Target, the bacterial large ribosomal subunit protein bL21: MSYAIIETGGKQYRVEVGRFYDVELLEAEPDSKLTIDKVLFANLDGDISIGQPIVDNASVEVTVLRHLKAKKVIVYKMRPKKKTRRKNGHRQPLSRIMVEAINLSGKAA

Starting nanobody, numbered sequentially along the chain: QVQLQESGGGLVQAGGSLRLSCAASGSVSSRYIMTWYRQAPGKQREWVATMGIEGETDYASSVEGRFTLSRDNAKNTVYLQMNSLKPEDTAVYYCNLIQRGVDYWGQGTQVTVSS

A model of the two together, with the target as the first chain:
Amino acid sequence: MSYAIIETGGKQYRVEVGRFYDVELLEAEPDSKLTIDKVLFANLDGDISIGQPIVDNASVEVTVLRHLKAKKVIVYKMRPKKKTRRKNGHRQPLSRIMVEAINLSGKAA
Amino acid sequence: QVQLQESGGGLVQAGGSLRLSCAASGSVSSRYIMTWYRQAPGKQREWVATMGIEGETDYASSVEGRFTLSRDNAKNTVYLQMNSLKPEDTAVYYCNLIQRGVDYWGQGTQVTVSS
Repeated sequence: MSYAIIETGGKQYRVEVGRFYDVELLEAEPDSKLTIDKVLFANLDGDISIGQPIVDNASVEVTVLRHLKAKKVIVYKMRPKKKTRRKNGHRQPLSRIMVEAINLSGKAA
Repeated sequence: QVQLQESGGGLVQAGGSLRLSCAASGSVSSRYIMTWYRQAPGKQREWVATMGIEGETDYASSVEGRFTLSRDNAKNTVYLQMNSLKPEDTAVYYCNLIQRGVDYWGQGTQVTVSS
């Protein structure tokens, strides 16, 4: 089993080749290929690398499929004496990526 | 090596349906990503739909609800069922397969939707 933990947009994601992930909005255009160099951990078929904090010579290749908004999050504010509900809609901008490869020191999965 | 062959394109009236096939041959494993792209004359190539290794799918908003991916693992073939076709769906449709980080491309199949 091969996977990596990457960091983008200040958040961490556990990713496997061939799967979709919704990450913090990337500046790249849809249908762009990107290389993510902020790899915190990689396991390539049992060959484990742990970043301190970044794994040197590791990268994750992705294609940006599209940009989207996360489902609306409703934030309720409860006040003990008033019992009021206040609806604040927020949809986090995201990018959906397809993970195509995980590279470590010239080895890929 | 992997070779891809698209088929199922043609001329169809608006509102009609077509099913595209992308058959993979050669050294094909069960662990591949299959993507359909399309390109209309004078336009940039556009992502249409992707099927991940575990069979999860996602679609461009322009085709969501009308197009459906499916896969026959025994035949190493991915299908794109295209329903409720519109003239703006007219394009050459290309399949792309990624296996072990290597891209393979078909030659494309023409889809023409008349009004």

Every structure and binding outcome here came from prediction, and nothing was measured.

## Mutant 1

The starting nanobody served as the working design. In its CDR2, threonine 50 was changed to tyrosine and aspartate 58 to glycine. Both original residues lay against target Phe20, and Asp58 also formed salt bridges with target Arg66 and Arg96.

Against the working design, the mutant was predicted to lose heavily on binding. It could not be placed reliably on the target. Glycine gave up the charge that complemented the arginines, and tyrosine may have crowded Phe20.

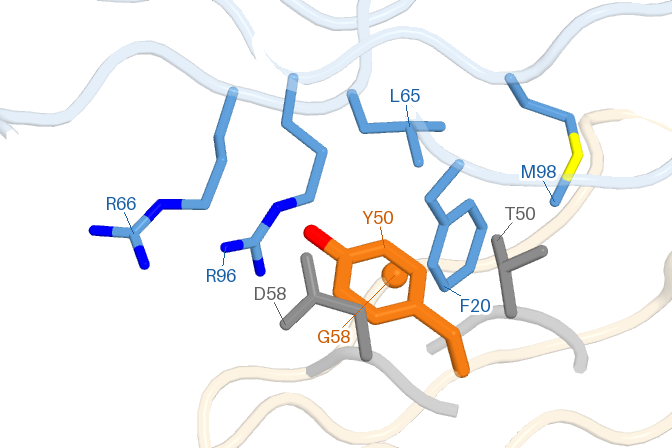
Threonine 50 to tyrosine and aspartate 58 to glycine near target Phe20, Arg66 and Arg96, with old side chains gray, new ones orange and target residues blue. Here and below, any dashes link polar atoms that lie close in one sampled model; only those that persist from model to model count as bonds in the text.

## Mutant 2

In CDR3, isoleucine 98 became leucine and aspartate 103 became asparagine. Ile98 rested on target Glu100. Asp103 formed a salt bridge with target Lys33 but also sat near the like charge of Glu100.

The predicted outcome, relative to the working design, was a large loss. No dependable binding geometry emerged. Leucine branches farther from the backbone and may have fitted poorly, while asparagine removed both an attraction and a repulsion, leaving its effect unclear.

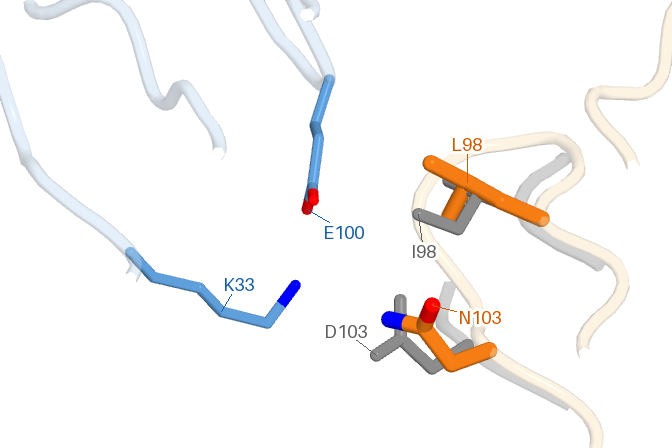
Isoleucine 98 to leucine and aspartate 103 to asparagine, with target Lys33 and Glu100.

## Mutant 3

Isoleucine 53 to leucine was paired with aspartate 58 to asparagine, both in CDR2. Ile53 touched target Val17 and Gly18 and made a backbone-to-backbone hydrogen bond with Gly18. Asp58 paired with the target's arginines.

Compared with the working design, modelled binding was judged far worse. The complex was too uncertain to read contacts from. Asparagine kept aspartate's shape without its charge, which suggested that the salt bridges mattered, though leucine could have contributed.

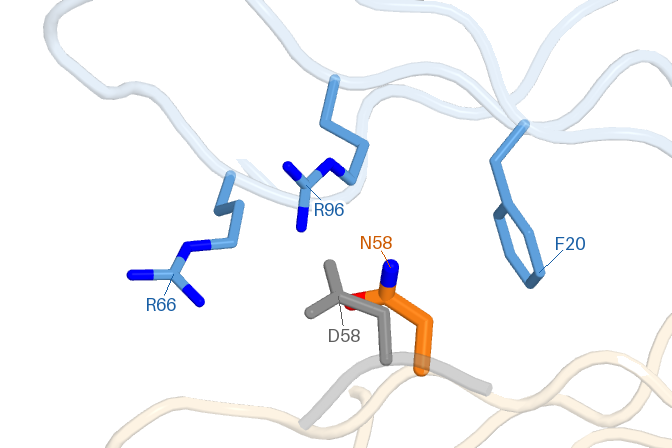
Aspartate 58 to asparagine, with target Phe20, Arg66 and Arg96.

## Mutant 4

This CDR2 mutant combined glycine 52 to aspartate with isoleucine 53 to leucine. Gly52 only grazed target Gly18, Phe20 and Met98, while Ile53 lay along Val17 and Gly18.

The computed verdict was strongly detrimental. The nanobody found no convincing position. Aspartate may have forced a charge into a tight, largely nonpolar space, and leucine may have disturbed the neighboring backbone pairing.

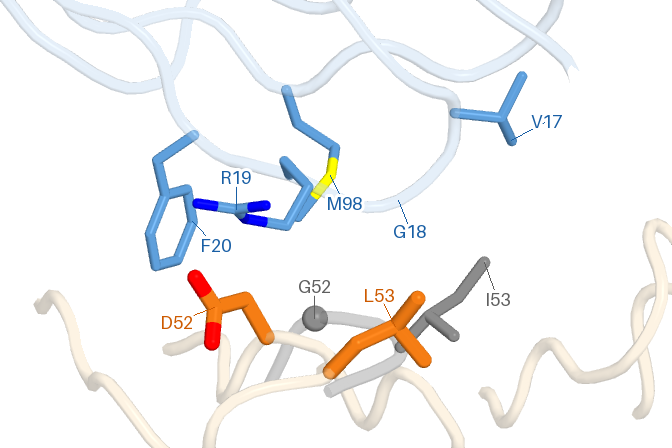
Glycine 52 to aspartate and isoleucine 53 to leucine, with target Val17, Gly18, Phe20 and Met98.

## Mutant 5

Threonine 50 was changed to serine, and glycine 101 in CDR3 to aspartate. Thr50 contacted target Phe20, and Gly101 brushed target Glu100 and Ala101.

The pair was likely a setback for predicted binding. Its placement remained unresolved. Serine lacked a methyl group that may have helped Thr50 fit against Phe20, and aspartate could have been repelled by Glu100.

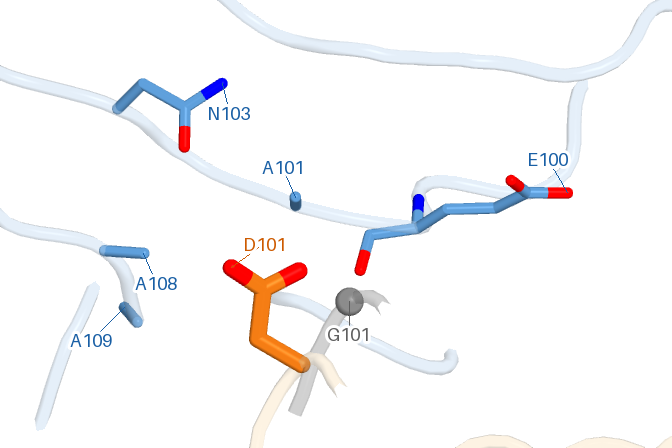
Glycine 101 to aspartate, with target Glu100 and Ala101.

## Mutant 6

Isoleucine 53 became threonine and aspartate 58 became glycine. The isoleucine had covered target Val17 and Gly18, and the aspartate had engaged Phe20, Arg66 and Arg96.

The mutant was predicted to be sharply affinity-lowering. No trustworthy complex was obtained. Threonine kept isoleucine's branching but offered less nonpolar surface, and glycine again removed the salt bridges, so either could have been responsible.

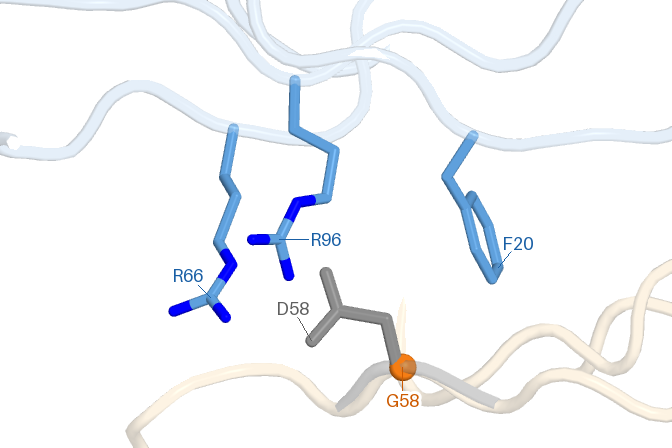
Aspartate 58 to glycine, laid onto the working design's pose, with target Phe20, Arg66 and Arg96.

## Mutant 7

Isoleucine 33 in CDR1 was changed to tyrosine, and threonine 50 to isoleucine. Ile33 sat against target Gly18 and Met98, and Thr50 against Phe20.

Against the working design, this mutant likely lost on modelled binding. Its orientation on the target was uncertain. Both substitutions added bulk, so crowding was plausible, and position 50 also lost its hydroxyl.

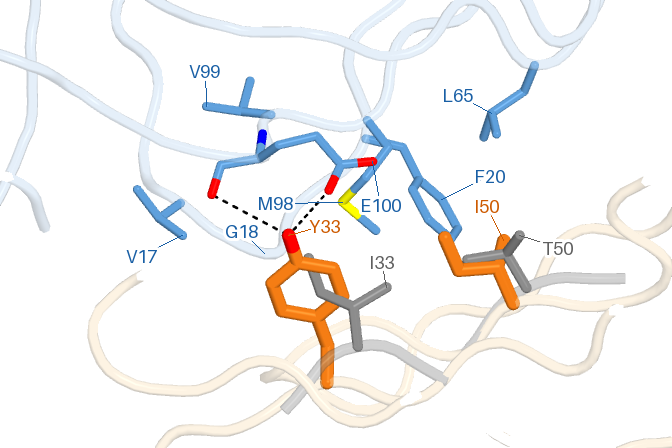
Isoleucine 33 to tyrosine and threonine 50 to isoleucine, with target Gly18, Phe20 and Met98.

## Mutant 8

Threonine 50 to tryptophan was combined with glutamate 56 to histidine. Both original CDR2 side chains touched target Phe20.

With the working design as the reference, the computed outcome was a large loss. No settled binding mode appeared. Rings can stack with phenylalanine, but these may have lacked room in space previously filled by a small side chain and a flexible one.

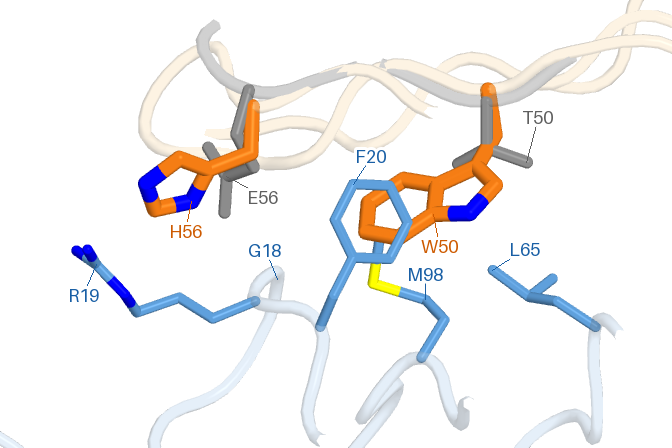
Threonine 50 to tryptophan and glutamate 56 to histidine, laid onto the working design's pose, with target Phe20, Leu65 and Met98.

## Mutant 9

Isoleucine 33 became proline and aspartate 58 became asparagine. Ile33 had contacted target Gly18 and Met98, and Asp58 had bridged to Arg66 and Arg96.

Predicted binding was judged worse than the working design's. The new contacts could not be established. Proline may have distorted CDR1 and reached Met98 less well, while asparagine again left the arginines without their counter-charge.

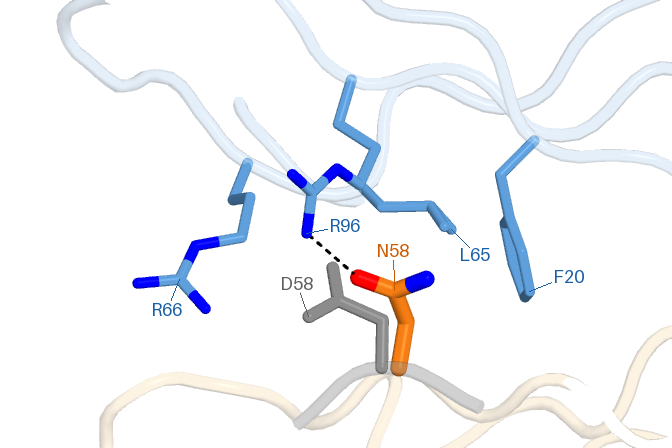
Aspartate 58 to asparagine, with target Phe20, Leu65, Arg66 and Arg96.

## Mutant 10

In CDR2, glycine 52 was changed to lysine and threonine 57 to valine. Both made only glancing contact with target Phe20, as Gly52 also did with Gly18 and Met98.

The modelled verdict was severely detrimental. The mutant could not be positioned with confidence. Valine was close to threonine in size, so the long, charged lysine seemed the likelier cause, although neither was tested alone.

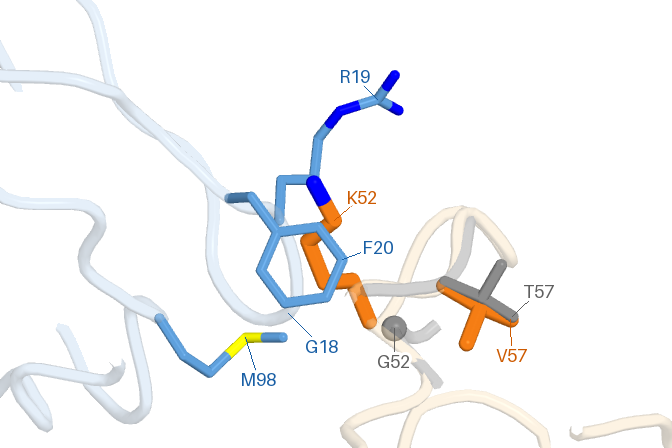
Glycine 52 to lysine and threonine 57 to valine, laid onto the working design's pose, with target Gly18, Phe20 and Met98.

## Mutant 11

Aspartate 58 to alanine was paired with isoleucine 98 to methionine. Asp58 met target Phe20, Arg66 and Arg96, and Ile98 leaned on target Glu100.

This was likely a major setback for computed binding. The interface was poorly defined. Alanine could form no salt bridge, and the longer, unbranched methionine may not have suited the space beside Glu100.

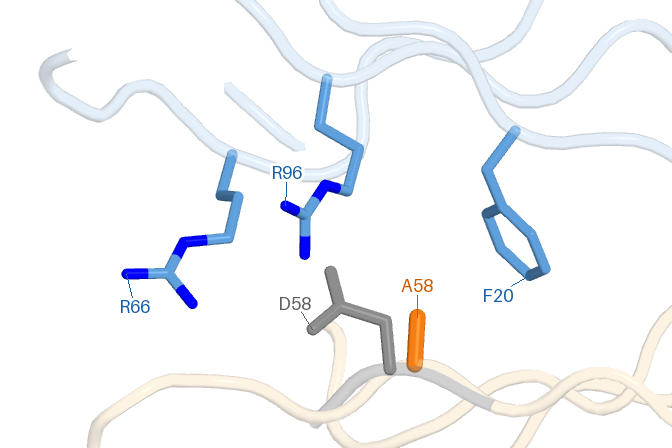
Aspartate 58 to alanine, with target Phe20, Arg66 and Arg96.

## Mutant 12

Threonine 50 became leucine and isoleucine 98 became arginine. The old residues touched target Phe20 and Glu100, respectively.

The mutant was classed as strongly affinity-lowering in the prediction. No credible arrangement was found. Arginine might have paired with Glu100, but any such benefit did not show. Both side chains may simply have been too large for their sites.

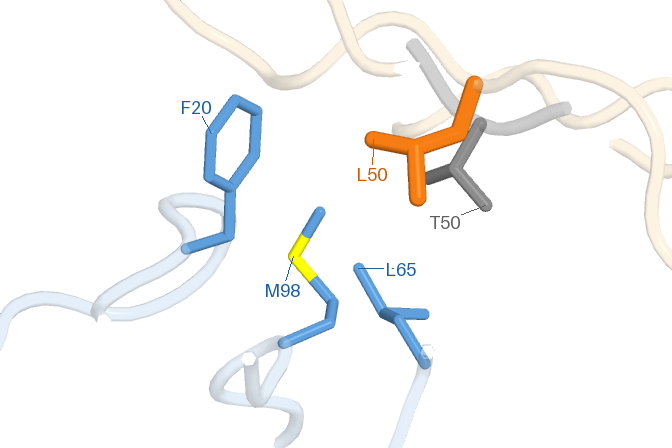
Threonine 50 to leucine, with target Phe20, Leu65 and Met98.

## Mutant 13

Glycine 52 was changed to tryptophan and glutamate 56 to glutamine. Gly52 skimmed target Gly18, Phe20 and Met98, and Glu56 lay against Phe20.

Against the working design, the pair was expected to lose badly on binding. Its docking was unreliable. Tryptophan probably overfilled the gap at position 52, and the effect of neutralizing Glu56 could not be separated from that.

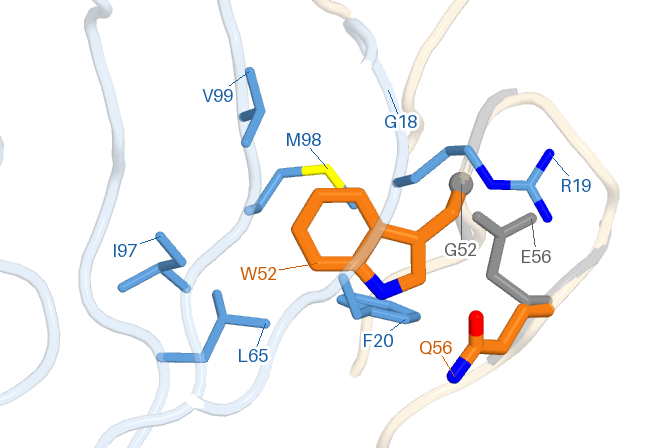
Glycine 52 to tryptophan and glutamate 56 to glutamine, laid onto the working design's pose, with target Gly18, Phe20 and Met98.

## Mutant 14

Threonine 57 to asparagine was combined with aspartate 58 to arginine. Thr57 was at the fringe of target Phe20, and Asp58 was paired with Arg66 and Arg96.

The predicted outcome, relative to the working design, was a steep loss. No clear bound position emerged. Reversing the charge at position 58 probably turned attraction into repulsion, while the role of Asn57 stayed unknown.

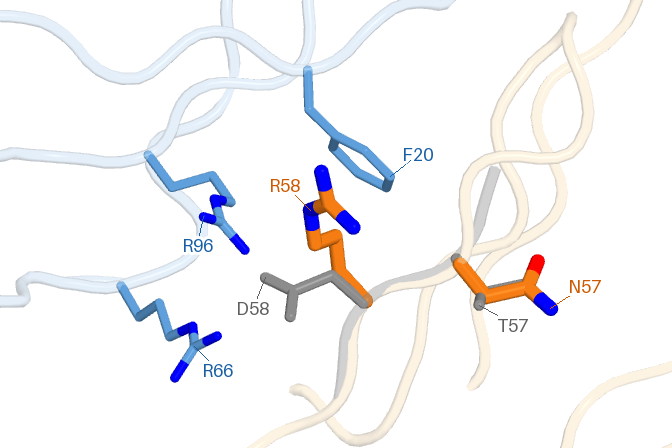
Threonine 57 to asparagine and aspartate 58 to arginine, laid onto the working design's pose, with target Phe20, Arg66 and Arg96.

## Mutant 15

Isoleucine 98 became valine and aspartate 103 became histidine. Ile98 rested on target Glu100, and Asp103 was attracted to target Lys33 while lying close to Glu100's negative charge.

Compared with the working design, modelled binding was judged better. Val98 kept the contact with Glu100, and His103 lay against Lys33 and hydrogen-bonded to Glu100. Histidine apparently traded the salt bridge for a fit to both charged neighbors, and valine preserved isoleucine's branching in a smaller size. Since mutant 2 had also neutralized position 103, removing the charge did not by itself guarantee a gain. Neither substitution was isolated, and both were carried forward into the new working design.

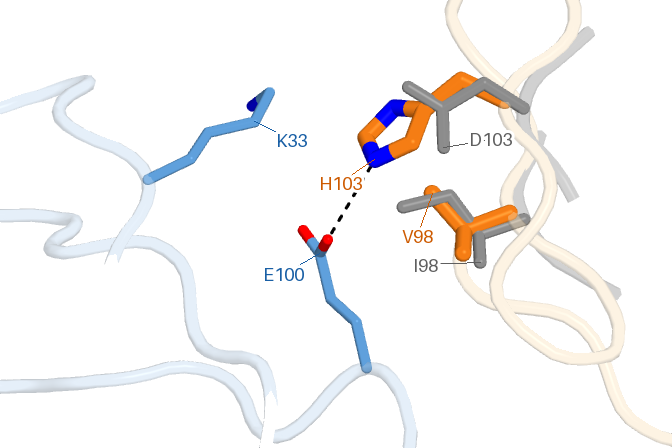
Isoleucine 98 to valine and aspartate 103 to histidine, with target Lys33 and Glu100.

## Mutant 16

On that background, glycine 52 was changed to alanine, and arginine 100 in CDR3 to tyrosine. Gly52 had only grazed target Gly18, Phe20 and Met98, and Arg100 had no consistent contact with the target.

The computed verdict against the working design was beneficial. Ala52 now sat against Phe20, while Tyr100 still made no lasting contact. A methyl group plausibly filled a gap too small for aspartate, lysine or tryptophan, though an indirect contribution from Tyr100 could not be excluded. Both substitutions were kept.

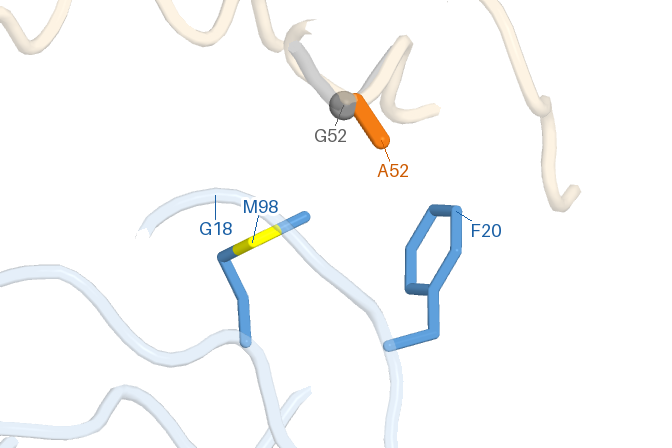
Glycine 52 to alanine, with target Gly18, Phe20 and Met98.

## Final design

Mutant 16 was the best design overall: QVQLQESGGGLVQAGGSLRLSCAASGSVSSRYIMTWYRQAPGKQREWVATMAIEGETDYASSVEGRFTLSRDNAKNTVYLQMNSLKPEDTAVYYCNLVQYGVHYWGQGTQVTVSS

It differed from the start by Ala52, Val98, Tyr100 and His103, and its predicted binding was far better, with moderate confidence in the interface. In this complex, His103 hydrogen-bonded to both target Lys33 and Glu100, and the nanobody's Ile33 also reached Glu100.

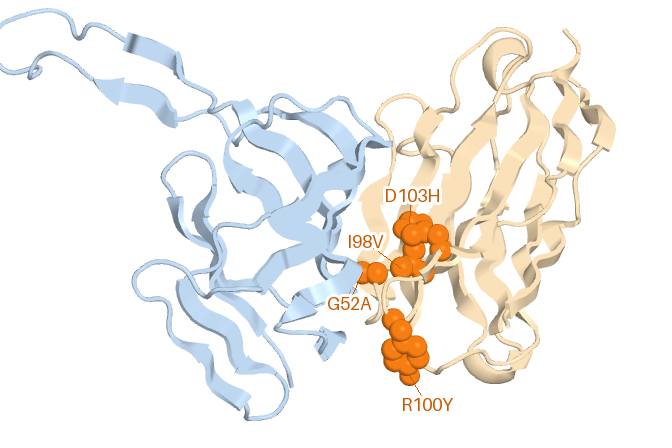
The whole final complex, with the target pale blue, the nanobody pale orange and the side chains that differ from the start as orange spheres.

## What the predictions favored

Because substitutions always came in pairs, these preferences were inferences. Around target Phe20, the predictions favored a close fit from the nanobody's Thr50, Ala52 and Glu56. Every mutant that replaced Thr50 or Glu56, or put a bulky or charged residue at 52, fared worse. Isoleucine was favored at binder position 33, against target Gly18 and Met98, and at 53, where the backbone paired with Gly18.

Target Arg66 and Arg96 called for a negative charge, supplied by Asp58. Near target Lys33 and Glu100, the favored combination was a compact, beta-branched valine at binder position 98 and a hydrogen-bonding histidine at 103. The framework contacts persisted but were never varied: Tyr37 and Arg45 bonded to target Asp31, and Trp47 lay against Leu65 and Arg66.

Overall, the predictions favored small refinements of fit, and argued against crowding Phe20, neutralizing or reversing Asp58, lengthening the side chain at binder position 98, or adding negative charge beside target Glu100.